# Side-chain swaps in a nanobody against an Ereboglobus carrier domain

Target, a carrier domain-containing protein from Ereboglobus: MSPQQPDTNPSEKLSRYEPEVREAYARYCETGDVDAVQIVIIAMVREHLPKPSDAPITDEQKLVEDLGYDSLAVAEVVFAIEDTFGLRIETSEIMQISTVGSLKEFIAKKLGPKNE

Starting nanobody: QVQLQESGGGLVQAGGSLRLSCAASGSDFIILSMGWYRQAPGKEREQVAGIDLLGGTIYADSVKGRFTISRDNDTVYLQMNSLKPEDTAVYYCAAKATRRGYGGRAETYWGQGTQVTVSS

This is the structural model for those sequences.
């Protein structure tokens, strides 16, 4: 599975993000570090907030009720994740995601819940 | 590109029930929301109910408590209970969709309609 052949310059994919996020993505691409993916996912959720905010994002927060996502914003963050990690996420799977934590768990499962 | 097929309309006596179904088909889209509109002769089309990807629903005041919208993947259902003659209309399925891989632009697609007739 693993998106083992990322683009030639993995860190370039996230050039608009803070260095910590780019380094986490690079770590994932080099070693398969799924915990580093969580840093990238949180950054993407923040980037796609309908109302930008620097407030902490926690796993218990619901995308719609707590973060103000509408369905377009959900689709947009899903597309960003698909493009970044080389995934395909189906509607039936999107419909089961309600919290930040459930999104993170779902993506970790798609990428390989256990590296070794 | 997205095609919608309604079914389940018909003739029913006042106080009765019907269930409408609408299946969306098409490749490379995410269906952001689905819903039902209705149009009686000589009247404007009005939204009856809608449901989004995450289960959020809206209803016209005139149908609250009688109609229930639900969604399974890319199929939407409208359970219509306690029907009244004023519910008589052509019911249209609608879907708002965006092309996969390109966010930020969504289009609305319409079915061809199914007649619901409620007799006294």
């Amino acid at each position: 599975m693993s998106p083992q052949q990322p683009d030639t310059n993995p860190s370039e994919k996230l050039s608009r993000y803070e260095p910590e996020v780019r380094e986490a993505y690079a770590r994932y691409c080099e070693t398969g570090d799924v915990d580093a993916v969580q840093i990238v996912i949180i950054a993407m959720v923040r980037e796609h907030l309908p109302k930008p905010s620097d407030a902490p994002i926690t796993d218990e927060q619901k995308l719609v009720e707590d973060l103000g996502y509408d369905s377009l914003a959900v689709a947009e963050v899903v597309f960003a994740i698909e493009d970044t990690f080389g995934l395909r996420i189906e509607t039936s799977e999107i419909m089961q995601i309600s919290t930040v934590g459930s999104l993170k768990e779902f993506i970790a499962k798609k990428l390989g819940p256990k590296n070794e | 590109q997205v095609q919608l097929q309604e079914s389940g309309g018909g003739l029913v006596q006042a106080g009765g029930s019907l269930r409408l179904s609408c299946a969306a088909s098409g490749s490379d889209f995410i269906i952001l929301s689905m819903g039902w509109y209705r149009q009686a002769p000589g009247k404007e089309r009005e939204q009856v109910a809608g449901i989004d990807l995450l289960g959020g629903t809206i209803y016209a005041d005139s149908v609250k408590g009688r109609f229930t919208i639900s969604r399974d993947n890319d199929t939407v259902y409208l359970q219509m209970n306690s029907l009244k003659p004023e519910d008589t209309a052509v019911y249209y399925c609608a879907a708002k969709a965006t092309r996969r891989g390109y966010g930020g632009r969504a289009e609305t697609y319409w079915g061809q309609g199914t007649q619901v007739t409620v007799s006294s």

The site spans the target's helical residues Val64, Ser71, Leu72, Val74, Ala75, Phe79, Glu82, Thr91, Ser92, Ile94 and Met95, plus loop residues Asp70, Arg88, Ile89 and Glu90. All structures and outcomes here are computed, not measured.

Numbering is sequential along each chain, without an antibody scheme. Swaps are always in the nanobody, and each design is compared with the parent sequence, the best so far.

## L32R, Y102I, G103H

Q: Binder Leu32, in CDR1, rests against target Ser71 and Leu72 and hydrogen-bonds to Ser71 through its backbone. In CDR3, Tyr102 is free and Gly103 grazes target Glu76 and Phe79. What do these swaps do?

A: The design ranks worse. Arg32 meets target Leu72 and Ala75, but binder positions 32 and 53 both lose their backbone bonds to Ser71, a plausible cause. Ile102 and His103 make no lasting contact.

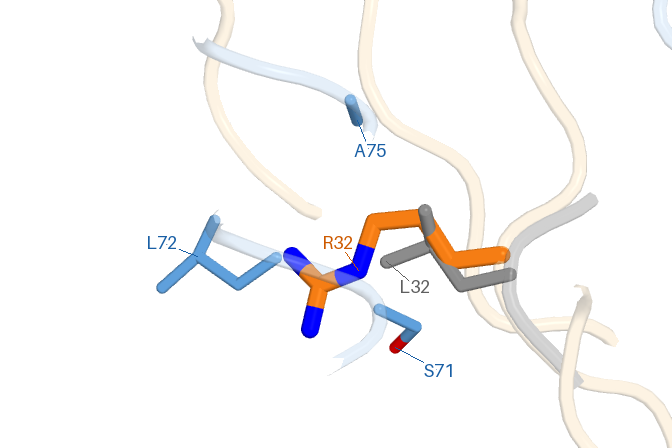
L32R beside target Ser71, Leu72 and Ala75, with the old side chain gray, the new one orange and target residues blue. Throughout, dashed lines are the polar contacts of just the one model drawn; the discussion ignores those that don't recur across predictions.

## D52H, R99M, G103R

Q: Binder Asp52, in CDR2, brushes target Ser71, Arg99 in CDR3 brushes Phe79, and Gly103 grazes Glu76 and Phe79. How does this trio fare?

A: It ranks worse. His52 and Met99 keep the faint contacts, while Arg103 only skims target Glu76. Such small differences leave the drop unexplained.

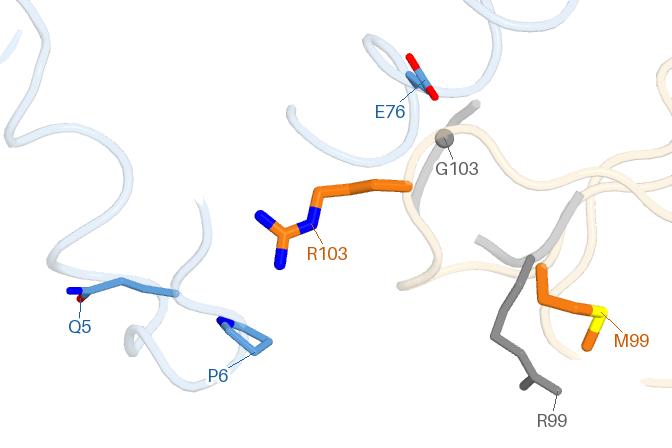
G103R and R99M with target Gln5, Pro6 and Glu76, the old binder laid onto the new pose.

## G104A

Q: The backbone of binder Gly104, in CDR3, hydrogen-bonds to target Glu76. What does adding a methyl group do?

A: The ranking is essentially unchanged, so the parent sequence stays. Ala104 leans on target Leu72 and Glu76, perhaps making up for the lost hydrogen bond.

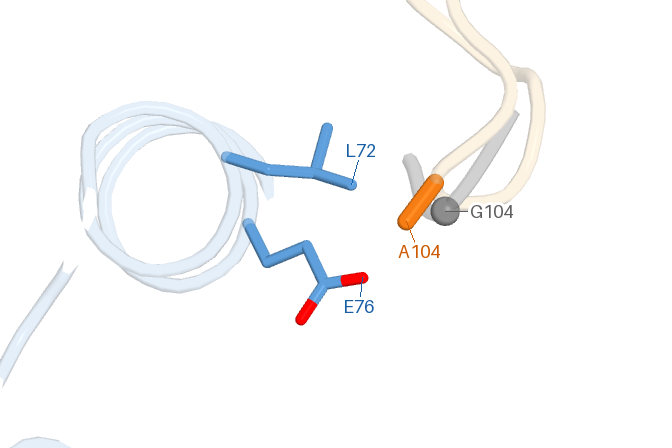
G104A with target Leu72 and Glu76.

## L53T, Y102M, G104R

Q: Binder Leu53, in CDR2, lies against target Ile94 and bonds to Ser71 through its backbone. Tyr102 is free, and Gly104 bonds to target Glu76. What follows?

A: The design ranks far worse, with no reliable placement on the target. Threonine may cover the nonpolar patch poorly, or Arg104 may crowd the interface.

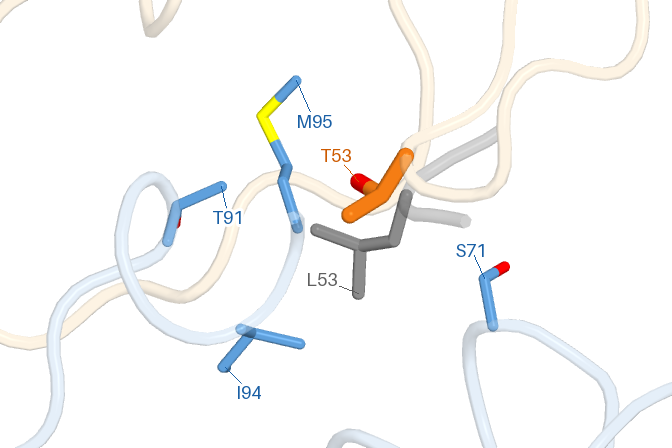
L53T with target Ser71, Thr91, Ile94 and Met95.

## G101N, Y102F, G103P

Q: In CDR3, both glycines lightly touch target Phe79, Gly103 also grazes Glu76, and Tyr102 has no partner. Does remodelling this stretch matter?

A: It ranks about level and is not kept. Pro103 settles against target Phe79 and binder Arg100 gains packing with target Glu82, while Asn101 and Phe102 stay free. This stretch seems fairly tolerant.

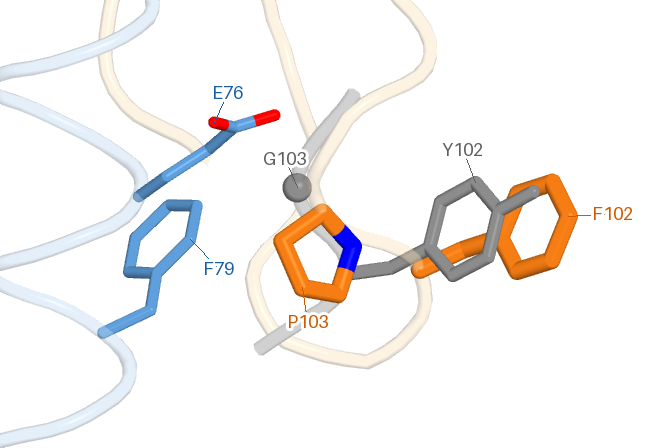
G103P and Y102F with target Glu76 and Phe79.

## T98I

Q: Binder Thr98, in CDR3, sits against target Phe79. How does isoleucine compare?

A: It ranks better and becomes the parent sequence. Ile98 meets the same ring. It branches like threonine but lacks the hydroxyl, so it probably offers a better nonpolar match.

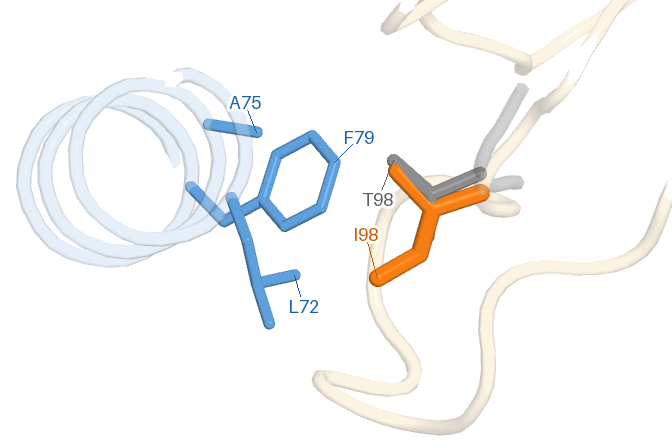
T98I with target Leu72, Ala75 and Phe79.

## I30V, L54V, Y102P

Q: Binder Ile30, in CDR1, now contacts target Ala75 and Phe79, and Leu54, in CDR2, contacts Val64, Asp70 and Val74. Tyr102 remains free. What do smaller residues do?

A: The design ranks better, and all three swaps carry forward. Val30 keeps target Phe79, Val54 keeps Val64 and Val74, and Pro102 has no partner. Contacts shrink, so they do not explain the gain, though proline might steady the loop.

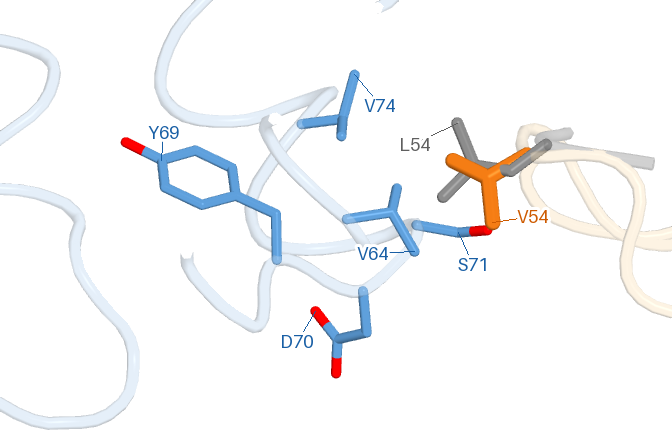
L54V with target Val64, Tyr69, Asp70, Ser71 and Val74.

## L32E, L53I, I98T

Q: Binder Leu32 touches target Leu72, and Ile98 touches Phe79. Leu53 bonds to target Ser71 and nestles against it, Ile94 and Met95. Where does this combination land?

A: It ranks far worse. Glu32 only skims target Ser71 and Leu72. Ile53 touches Ser71, Thr91 and Ile94 but loses Met95 and the hydrogen bond. Thr98 keeps Phe79, and binder Val30 gains target Ile94. Charge beside a nonpolar surface, the lost bond and the return to threonine may all contribute.

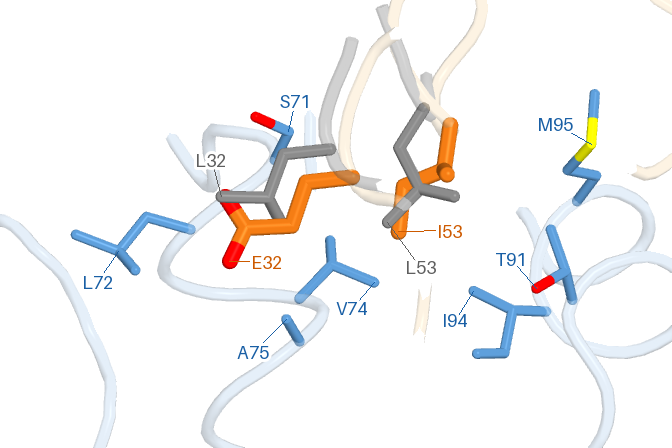
L53I and L32E with target Ser71, Leu72, Thr91, Ile94 and Met95.

## D28I, V54Y, R100L

Q: Binder Asp28, in CDR1, forms a salt bridge with target Arg88, and Val54 touches Val64 and Val74. Arg100, in CDR3, pairs with target Glu82, hydrogen-bonds to Ile89's backbone and lies against Phe79 and the like-charged Arg88. What happens?

A: The design ranks far worse, and its position becomes uncertain. Neither salt bridge can form with nonpolar replacements, a likely cause, although bulky Tyr54 could also interfere.

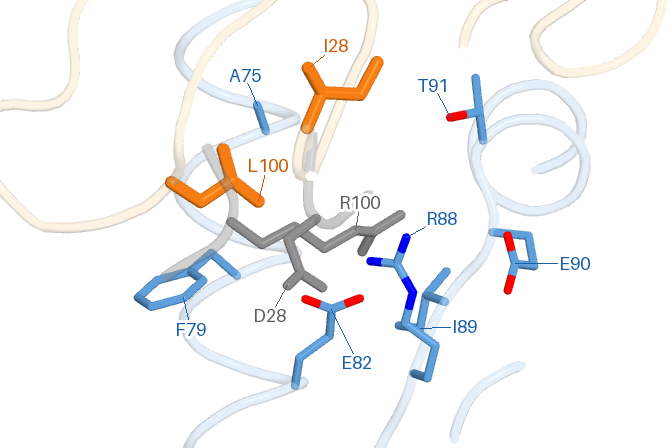
R100L and D28I with target Phe79, Glu82, Arg88 and Ile89.

## S33A, G56R, A106P

Q: Binder Ser33 (CDR1), Gly56 (CDR2) and Ala106 (CDR3) have no lasting contact with the target. Does swapping them register?

A: The design ranks better and is the new parent sequence. Arg56 brushes target Val64 and Asp70, Pro106 brushes Leu72, and Ala33 stays free. Binder Asp52 gains a hydrogen bond to target Ser71. That bond, attraction to Asp70 or a stiffer loop could help, but no swap is tested alone.

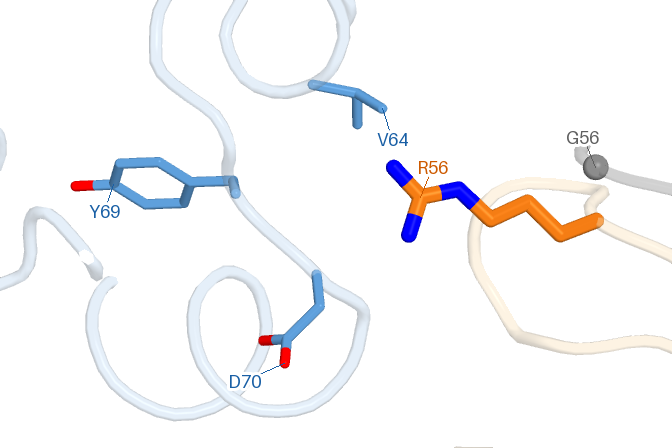
G56R with target Val64, Tyr69 and Asp70.

## G55L, T57I, K96E

Q: Binder Gly55 and Thr57 in CDR2, and Lys96 in CDR3, all lack target partners. What is the effect here?

A: The ranking hardly moves, and the parent sequence stands. Leu55 reaches target Met95, while Ile57 and Glu96 remain free. An extra nonpolar contact need not bring a net gain.

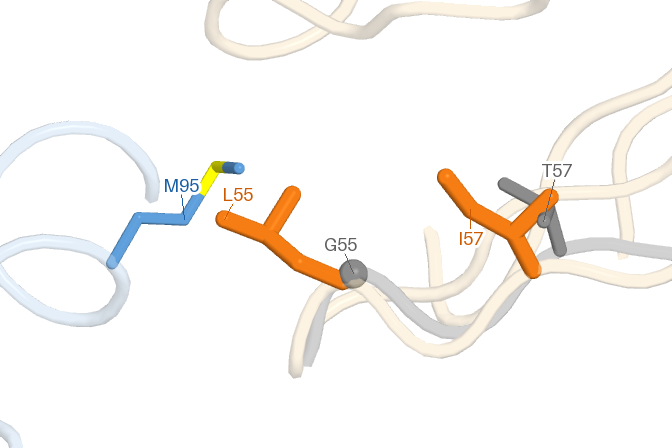
G55L and T57I with target Met95.

## V30Q, L32Q, R99Y

Q: Binder Val30 rests against target Phe79, Leu32 against Ser71 and Leu72, and Arg99 just grazes Phe79. How do two glutamines and a tyrosine fare?

A: They rank far worse, with no trustworthy arrangement of the complex. Polar amides probably suit this largely nonpolar helix face poorly, though Tyr99 may share the blame.

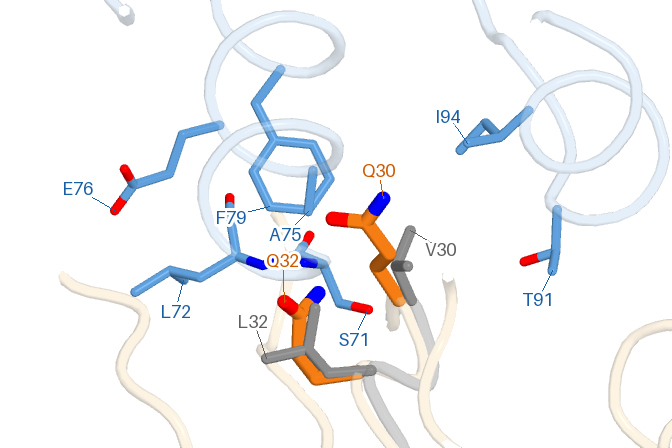
V30Q and L32Q laid onto the earlier design's pose, with target Ser71, Leu72, Ala75 and Phe79.

## F29S, K96E, A97G

Q: Binder Phe29 in CDR1, and Lys96 and Ala97 in CDR3, make no regular contact with the target. What changes?

A: The design ranks much the same and is set aside. The new residues also stay clear of the target, which may explain the tolerance.

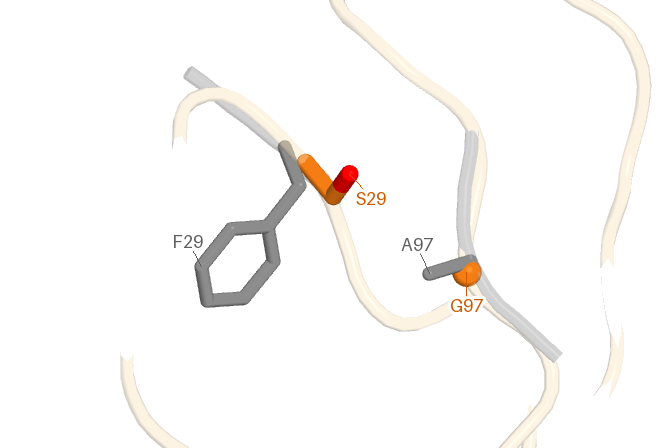
F29S and A97G, with no target residue close enough to be drawn.

## L53V, R100S, G101T

Q: Binder Leu53 engages target Ser71, Ile94 and Met95. Arg100 engages Phe79, Glu82, Arg88 and Ile89, and Gly101 skims Phe79. What results?

A: The design ranks far worse. The nanobody adopts a different pose, with none of the new residues holding the target. Shortening two well-connected side chains at once probably unseats it.

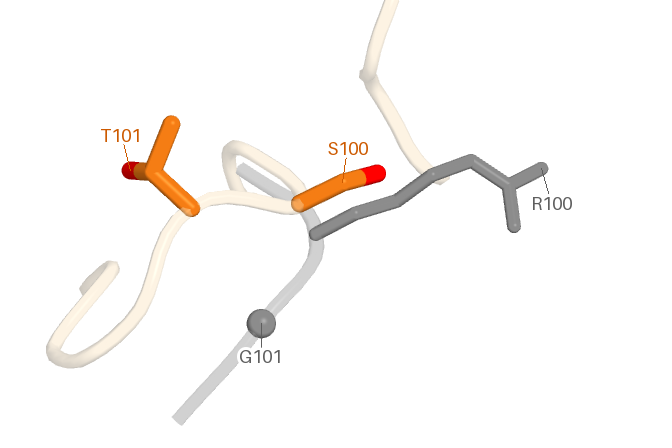
R100S and G101T, the old binder laid onto the new pose, with no target residue close enough to be drawn.

## V30A, I98F, R100Y

Q: Binder Val30, Ile98 and Arg100 all meet target Phe79, and Arg100 also bonds to Glu82 and Ile89. How does an alanine with two aromatics rank?

A: Far worse, and no dependable pose emerges. Tyrosine cannot form the salt bridge, while Ala30 and Phe98 may upset the fit around target Phe79.

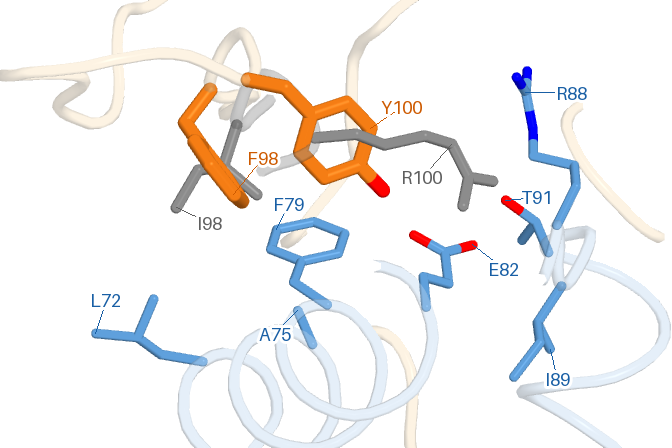
R100Y and I98F laid onto the earlier design's pose, with target Phe79, Glu82, Arg88 and Ile89.

## L32E, D52G, R100Y

Q: Binder Leu32 lies against target Ser71 and Leu72, Asp52 hydrogen-bonds to Ser71, and Arg100 pairs with Glu82 beside Phe79. What do these replacements bring?

A: This design ranks far worse and cannot be placed with confidence. Each swap changes the chemistry of an existing contact, so any could be responsible.

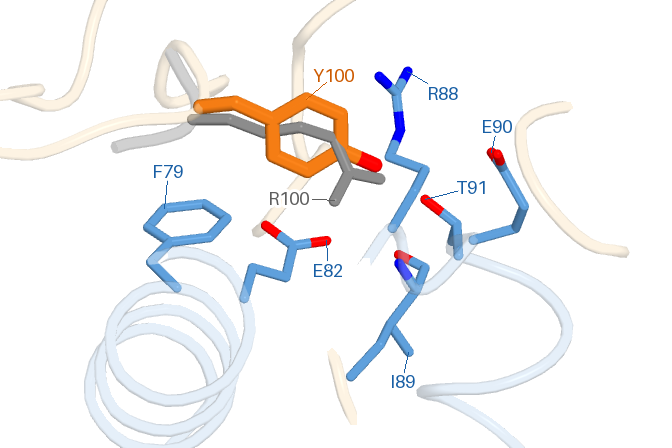
R100Y laid onto the earlier design's pose, with target Phe79, Glu82, Arg88 and Ile89.

## R100D

Q: Binder Arg100 pairs with target Glu82, bonds to Ile89 and lies against Phe79 and the positive Arg88. What does reversing its charge do?

A: The design ranks far worse, leaving the pose unresolved. This lone swap shows that the position matters. Aspartate may repel target Glu82, but designs with leucine, serine or tyrosine here also fall, suggesting that arginine's reach and positive charge are what count.

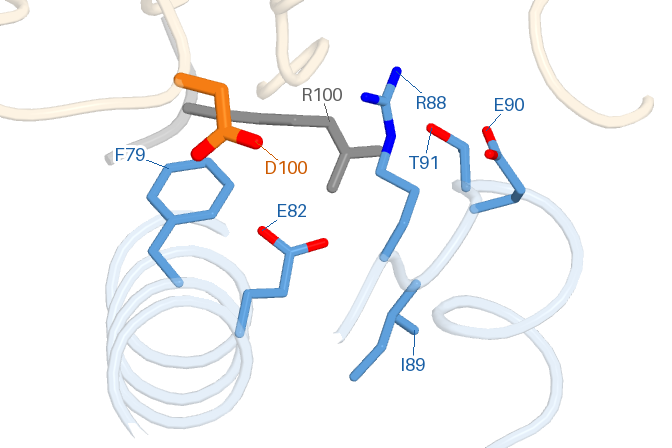
R100D laid onto the earlier design's pose, with target Phe79, Glu82, Arg88 and Ile89.

## The final design and what the target favors

The best design carries I30V, S33A, L54V, G56R, T98I, Y102P and A106P. It ranks far better than the start, with a confidently predicted interface.

Final sequence: QVQLQESGGGLVQAGGSLRLSCAASGSDFVILAMGWYRQAPGKEREQVAGIDLVGRTIYADSVKGRFTISRDNDTVYLQMNSLKPEDTAVYYCAAKAIRRGPGGRPETYWGQGTQVTVSS

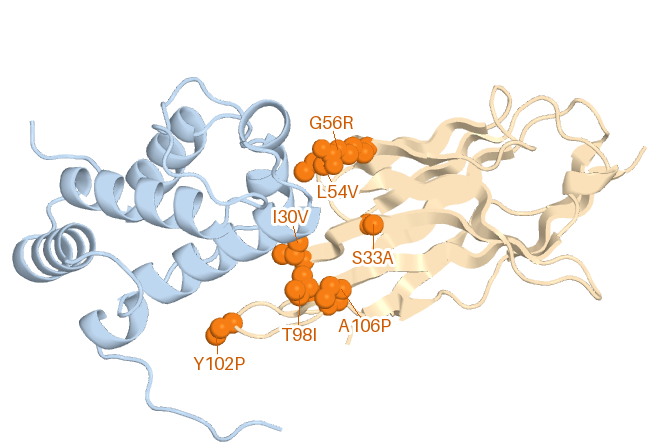
The final complex, with the target pale blue, the binder pale orange and side chains that differ from the start as orange spheres.

The predictions favor arginine at binder position 100, spanning target Phe79, Glu82 and Ile89 despite the nearby Arg88, which pairs with binder Asp28. Around target Phe79, they favor branched nonpolar residues: Ile98, supported by a single swap, and Val30.

Further along the site, the modelled interface relies on binder Leu32 against target Leu72, Leu53 against Ile94 and Met95, and Val54 against Val64. Binder Asp52 and the Leu53 backbone hydrogen-bond to target Ser71. From the framework, binder Arg71 meets target Met95 and Asn73 bonds to Ser92's backbone, though neither is ever swapped.

Above all, the predictions argue against replacing Arg100. They also discourage polar or charged residues at binder positions 30 and 32, and threonine, valine or isoleucine in place of Leu53, although that evidence comes only from combined swaps.